# A nanobody against a Thermoprotei B box-type domain

The starting design was a 123-residue nanobody set against a B box-type domain-containing protein from Thermoprotei.

Target: MPIKLKGLCEVCRERPATRRCELCGRRVCDLDWRGSRCTLCELASCELCGEALSVGYCAVCGRLVCEECSVEVGVARVCKECAARAMHS

Starting nanobody: QVQLQESGGGLVQAGGSLRLTCALSERISSDAKIGWFRQPPGKEREFVASLIELLRELHYTDSVKGRFTISRDNAENTLYLQMNSLKTEDTAVYYCAALVRDSPGPNRVFDYWGQGTQVTVSS

In silico complex, binder last:
Amino acid sequence: MPIKLKGLCEVCRERPATRRCELCGRRVCDLDWRGSRCTLCELASCELCGEALSVGYCAVCGRLVCEECSVEVGVARVCKECAARAMHS
Amino acid sequence: QVQLQESGGGLVQAGGSLRLTCALSERISSDAKIGWFRQPPGKEREFVASLIELLRELHYTDSVKGRFTISRDNAENTLYLQMNSLKTEDTAVYYCAALVRDSPGPNRVFDYWGQGTQVTVSS
């Protein structure tokens, strides 16, 4: 017999959903809500600007970065902070 | 107040294996980011590996891909770095680190760091 979920949070699956993520559309509880996006989208967001979703990670520091906050050096992606540090060292 | 303590370092021959362990003083959420860094002699600390369990995102620096594996064991409250096919250039002090996510924002950095464990790979 199938059991219907009663609007539970799609991230924790424990608490009632009260919000909808503007980026991915997941229904989430208040604890998995980060203002406009769910926890999963927030975790996947650029760790430099906090705005855009990441497209990769910095080969130097490991931070998730969007295109605007990173540069490609050969086959590697490097965040703009680490790239600037290398220019000065 | 999370405290991290590395262990499992030591002297190993090139081609050998070591498993680094990082004991956590308290449980951290699956949305936390865990990482391993290393500081080779006379060099700055550099990224090795990171994991965000909730996203299933694993990242490795190129020089360790296919040889190192980051993981965590929530039941044991422990983080791991399995290091295989070790090379002399892997010689460094290894640090575990955690980013505990409790608010959104830019410029995220690892909040908690261990004291480090020495790994020496001899030829």

Residues are numbered sequentially along each chain, without antibody numbering. All structures and binding outcomes here were computed, not measured.

The nanobody's CDR2 residues Leu54 and Leu55 lay against a helical patch formed by the target's Leu40, Leu43 and Ala44. Its Lys33 and Arg101 made salt bridges with target Glu47, while its Phe47 and His59 met the target's strand at Tyr57. Each mutant was compared with the parent sequence, meaning the best design up to that point.

## The CDR loops and the helical patch

Substituting leucines in place of the nanobody's Pro104 and Pro106 sharply reduced predicted affinity. These CDR3 prolines had touched target Glu42 and Cys49, and the mutant could not be placed reliably. Proline restricts the backbone, so the loop may have lost its shape.

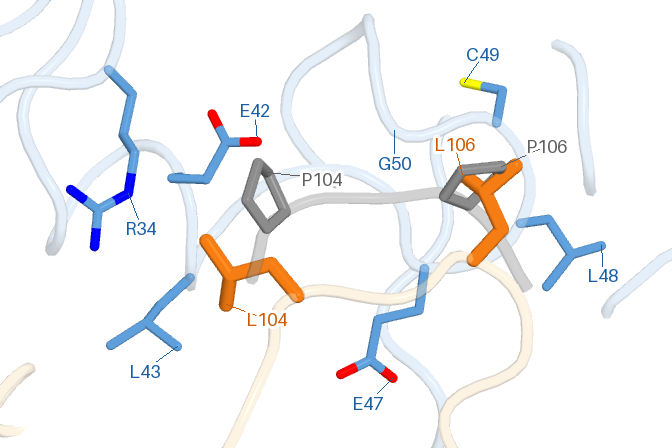
Leucines in place of Pro104 and Pro106 near target Glu42 and Cys49, with old side chains gray, new ones orange and target residues blue. These views use one predicted model apiece and draw its polar contacts as dashes; the text counts only contacts that most of the models share.

It would seem that valine in place of Leu55, with glutamine in place of Arg108, left affinity far lower, and no dependable pose emerged. Valine has less reach than the leucine that had spanned the helical patch, while Arg108 had lain against target Glu47. Either swap could have been responsible.

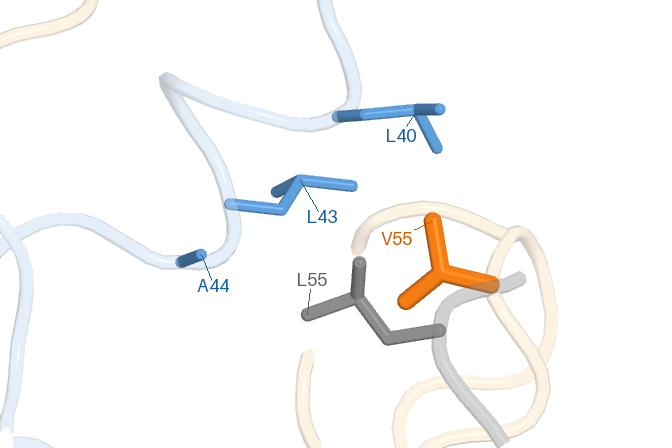
Valine in place of Leu55, beside target Leu40, Leu43 and Ala44.

With lysine in place of Leu58 and glutamate in place of Asp102, predicted binding improved. Neither position held a steady target contact before or after, and the nanobody's Arg101 lost its salt bridge to Glu47, so the contacts did not explain the gain. Both swaps entered the parent sequence.

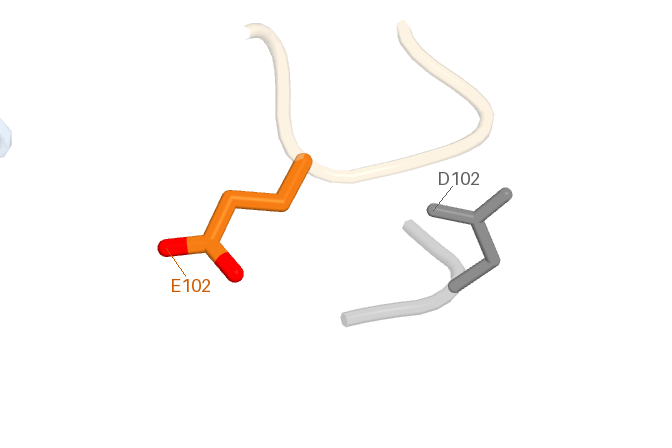
Glutamate in place of Asp102, with the old binder overlaid on the new pose and no target residue close enough to draw.

Asparagine in place of Asp31, together with serine in place of Gly105, greatly reduced predicted affinity and left the pose uncertain. Asp31 had rested against target Leu43. Gly105 had no regular partner, but glycine allows backbone angles that CDR3 may have needed.

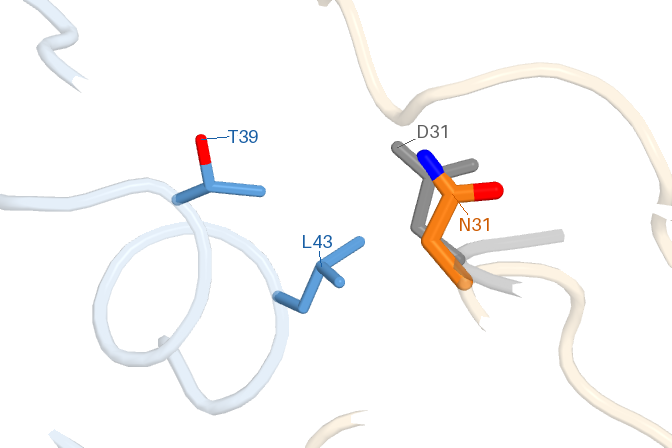
Asparagine in place of Asp31, near target Thr39 and Leu43.

Leucine in place of Asp31 and phenylalanine in place of Leu55 appeared to leave affinity much lower, with no trustworthy pose. Both original residues had touched target Leu43. Making them greasier or bulkier did not help, perhaps because fit mattered more than hydrophobic area.

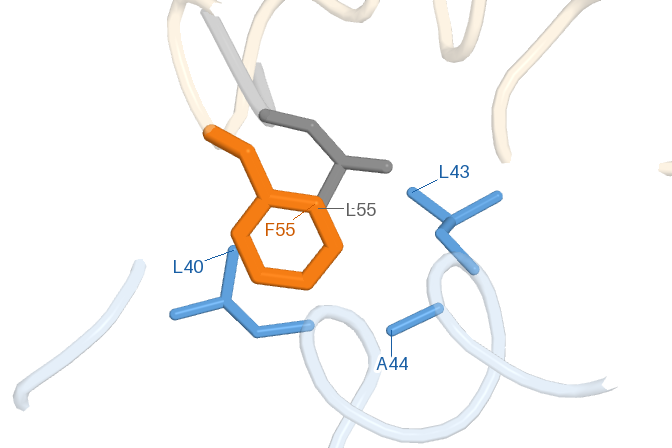
Phenylalanine in place of Leu55, by target Leu40, Leu43 and Ala44.

After serine in place of Arg108 and isoleucine in place of Val109, modelled binding deteriorated severely. Arg108 had only grazed target Glu47, while Val109 had leaned on target Arg63. Without a credible pose, the loss of charge could not be separated from the added bulk.

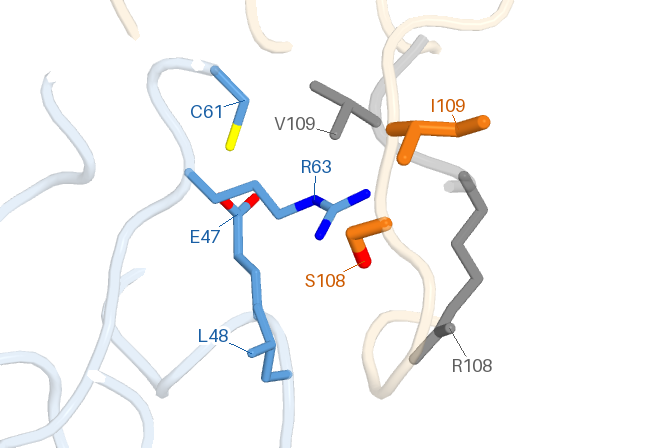
Serine in place of Arg108 and isoleucine in place of Val109, near target Glu47, Leu48, Cys61 and Arg63.

Arginine in place of Ser103 was neutral with respect to predicted affinity. Neither side chain engaged the target consistently, so the added charge apparently found no partner.

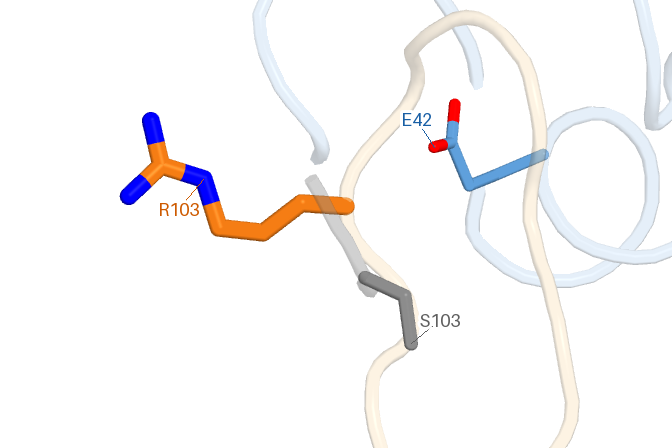
Arginine in place of Ser103 near target Glu42, with the old binder overlaid on the new pose.

## CDR2 between helix and strand

It would seem that aspartate in place of Ile52 left affinity far lower, and the complex no longer settled convincingly. The isoleucine had only brushed target Leu43 and Leu64. A carboxylate among leucines probably paid for shedding water with nothing in return, though it could also have disturbed CDR2 itself.

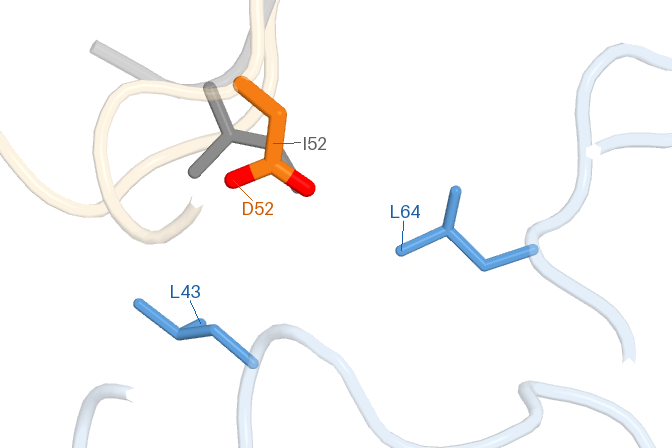
Aspartate in place of Ile52, shown with target Leu43 and Leu64.

With phenylalanine in place of Leu54 and tryptophan in place of Leu55, predicted binding deteriorated sharply and no reliable arrangement was found. Both leucines had fitted against target Leu40 and Leu43, where the aromatic rings may have been too bulky.

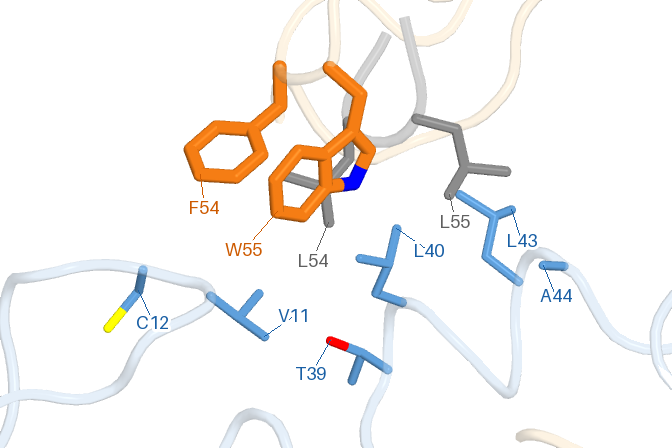
Phenylalanine in place of Leu54 and tryptophan in place of Leu55, by target Leu40, Leu43 and Ala44.

Glutamine in place of Ser50, combined with histidine in place of Arg108, enhanced predicted affinity. Serine had scarcely reached target Gly62, whereas the longer glutamine lay against it and hydrogen-bonded to its backbone. His108 made no steady contact, so glutamine was the likelier contributor. Both swaps were carried forward.

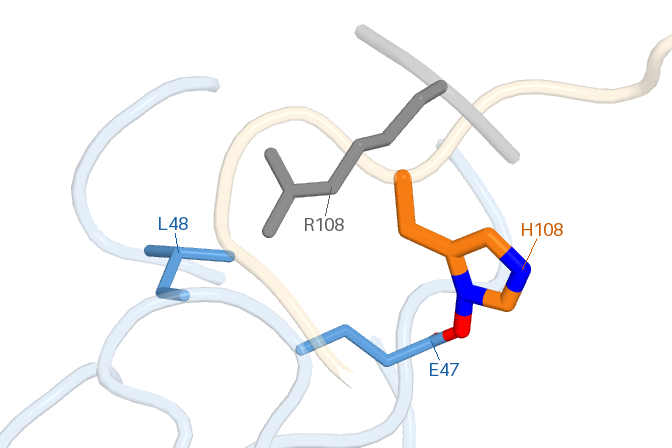
Histidine in place of Arg108, near target Glu47 and Leu48.

## The helical patch and its rim

Asparagine in place of Asp31, now alone, seemed to leave affinity where it was. It touched target Leu43 just as aspartate had, suggesting that the charge was dispensable. This cast suspicion on the Gly105 swap in the earlier pairing, although the parent sequence had since changed.

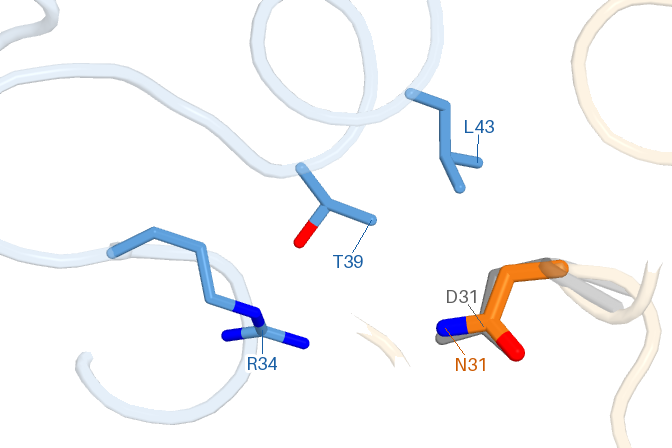
Asparagine in place of Asp31, near target Arg34, Thr39 and Leu43.

After isoleucine in place of Leu55 and serine in place of Pro106, computed binding deteriorated. Isoleucine kept target Leu40 and Leu43 but missed Ala44, and position 106 had no stable contact either way. Elsewhere, the nanobody's Asn107 gained a backbone hydrogen bond to target Arg63, while its Phe47 lost target Cys61 and its Thr61 lost a hydrogen bond to target Ala59. Leucine's branching may have suited the patch better, but the swap was not isolated.

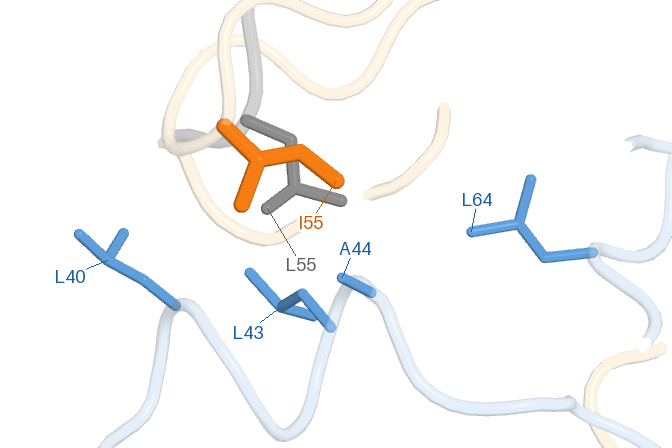
Isoleucine in place of Leu55, among target Leu40, Leu43, Ala44 and Leu64.

Phenylalanine in place of Leu55, with methionine in place of Arg101, greatly reduced predicted affinity and gave no convincing pose. In this parent sequence, Arg101 had lain against target Leu43, hydrogen-bonded to its backbone and regained the Glu47 salt bridge. Methionine could supply neither polar interaction, and the ring may also have crowded the helix.

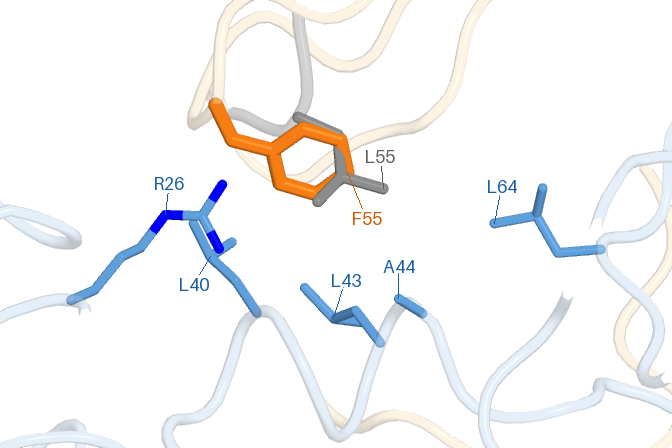
Phenylalanine in place of Leu55, with target Leu40, Leu43, Ala44 and Leu64.

Arginine in place of Ser103, tried on the newer parent sequence, appeared to leave affinity unchanged. Again, neither residue found a lasting partner.

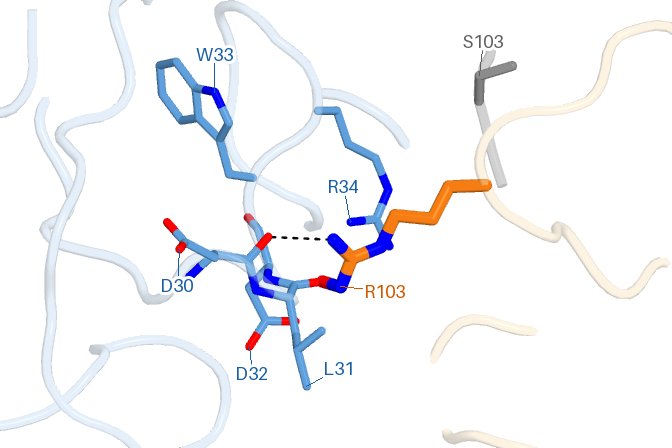
Arginine in place of Ser103 near target Asp30 to Arg34, with the old binder overlaid on the new pose.

## The strands around Tyr57 and Gly62

With serine back in place of Gln50, predicted binding deteriorated severely and the pose became unreliable. This lone swap showed that the parent sequence depended on glutamine, probably for its reach to the backbone of target Gly62. Serine had served earlier alongside Arg108, so the need may have depended on context.

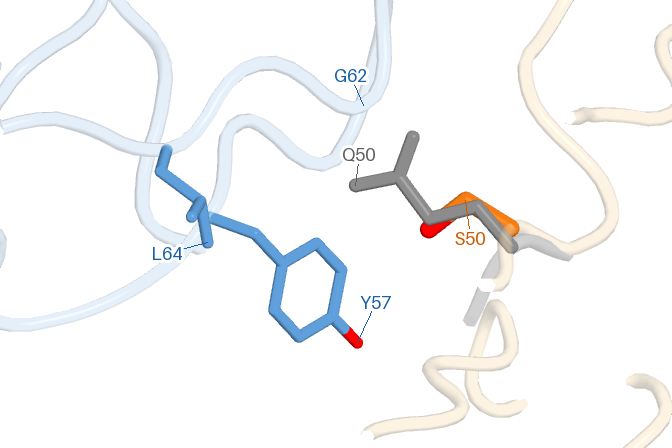
Serine in place of Gln50, near target Tyr57, Gly62 and Leu64.

Tryptophan in place of His59 enhanced predicted affinity. Histidine had met target Tyr57, and the larger indole extended to Leu64 as well, plausibly covering more hydrophobic surface. The nanobody's Phe37 took over contact with target Cys61 from its Phe47, and its Thr61 lost the hydrogen bond to target Ala59. The swap joined the parent sequence.

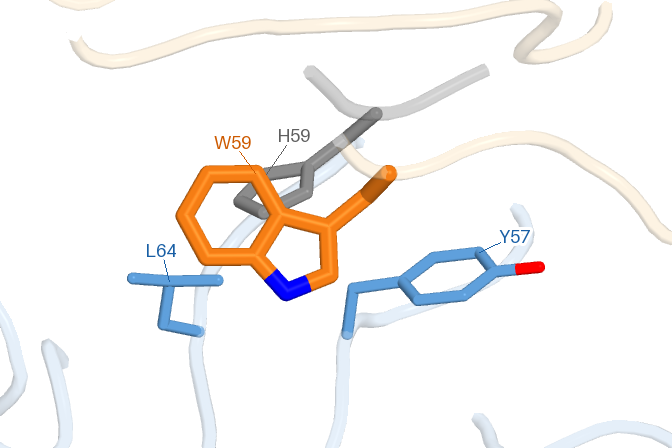
Tryptophan in place of His59, against target Tyr57 and Leu64.

It would seem that tyrosine in place of Trp59, with leucine in place of Asn107, left affinity far lower. Tyrosine still reached target Tyr57 and Leu64, but Leu107 lost asparagine's hydrogen bond to target Glu81 and its backbone bond to Arg63. The nanobody's Lys33 lost its bond to target Gly62 and Gln50 no longer nestled there, though Ile52 gained contact with target Leu43. The lost polar contacts pointed to position 107, without clearing tyrosine.

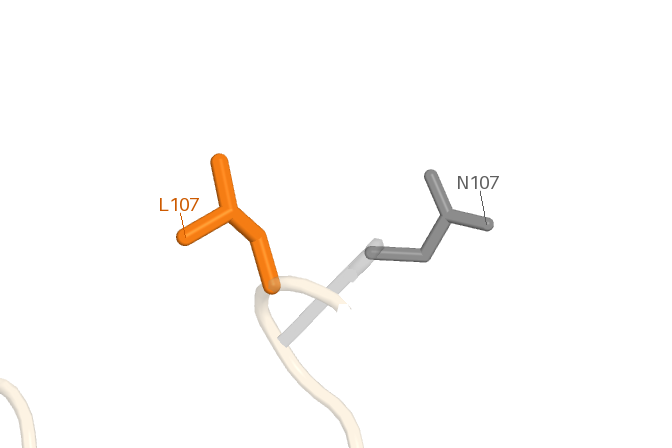
Leucine in place of Asn107, with the old binder overlaid on the new pose and no target residue close enough to draw.

## The interface as a whole

The best design carried Gln50, Lys58, Trp59, Glu102 and His108. It was predicted to bind far better than the start, with moderate confidence in its interface, where His108 now touched target Glu47 and hydrogen-bonded to its backbone.

Final nanobody: QVQLQESGGGLVQAGGSLRLTCALSERISSDAKIGWFRQPPGKEREFVAQLIELLREKWYTDSVKGRFTISRDNAENTLYLQMNSLKTEDTAVYYCAALVRESPGPNHVFDYWGQGTQVTVSS

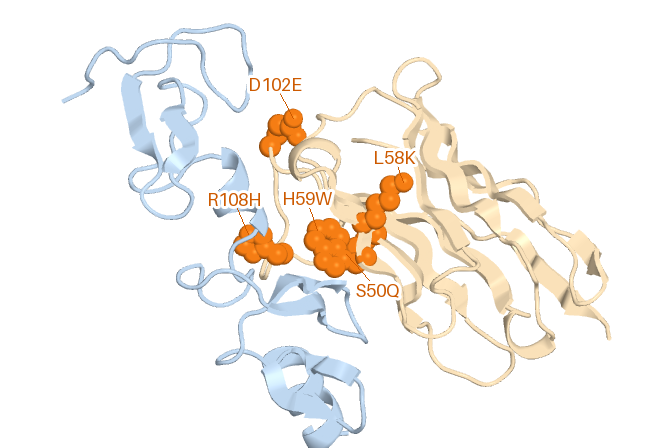
The final complex, with the target pale blue, the binder pale orange and side chains that differ from the start as orange spheres.

The predictions favored nanobody leucines at 54 and 55 against the target's helical patch, and tryptophan at 59, with Phe47 nearby, over target Tyr57 and Leu64. They favored glutamine at 50 to reach the Gly62 backbone, and retained Lys33 and Arg101 as positive partners for Glu47 and Asn107 as a polar partner for Glu81. Position 103 tolerated arginine, and position 31 tolerated asparagine.

The clearest things to avoid were a negative charge at 52 and shortening Gln50 to serine. Replacing Leu54, Leu55, Arg101, Asn107 or the CDR3 prolines and Gly105 was also disfavored, although that evidence came only from paired swaps.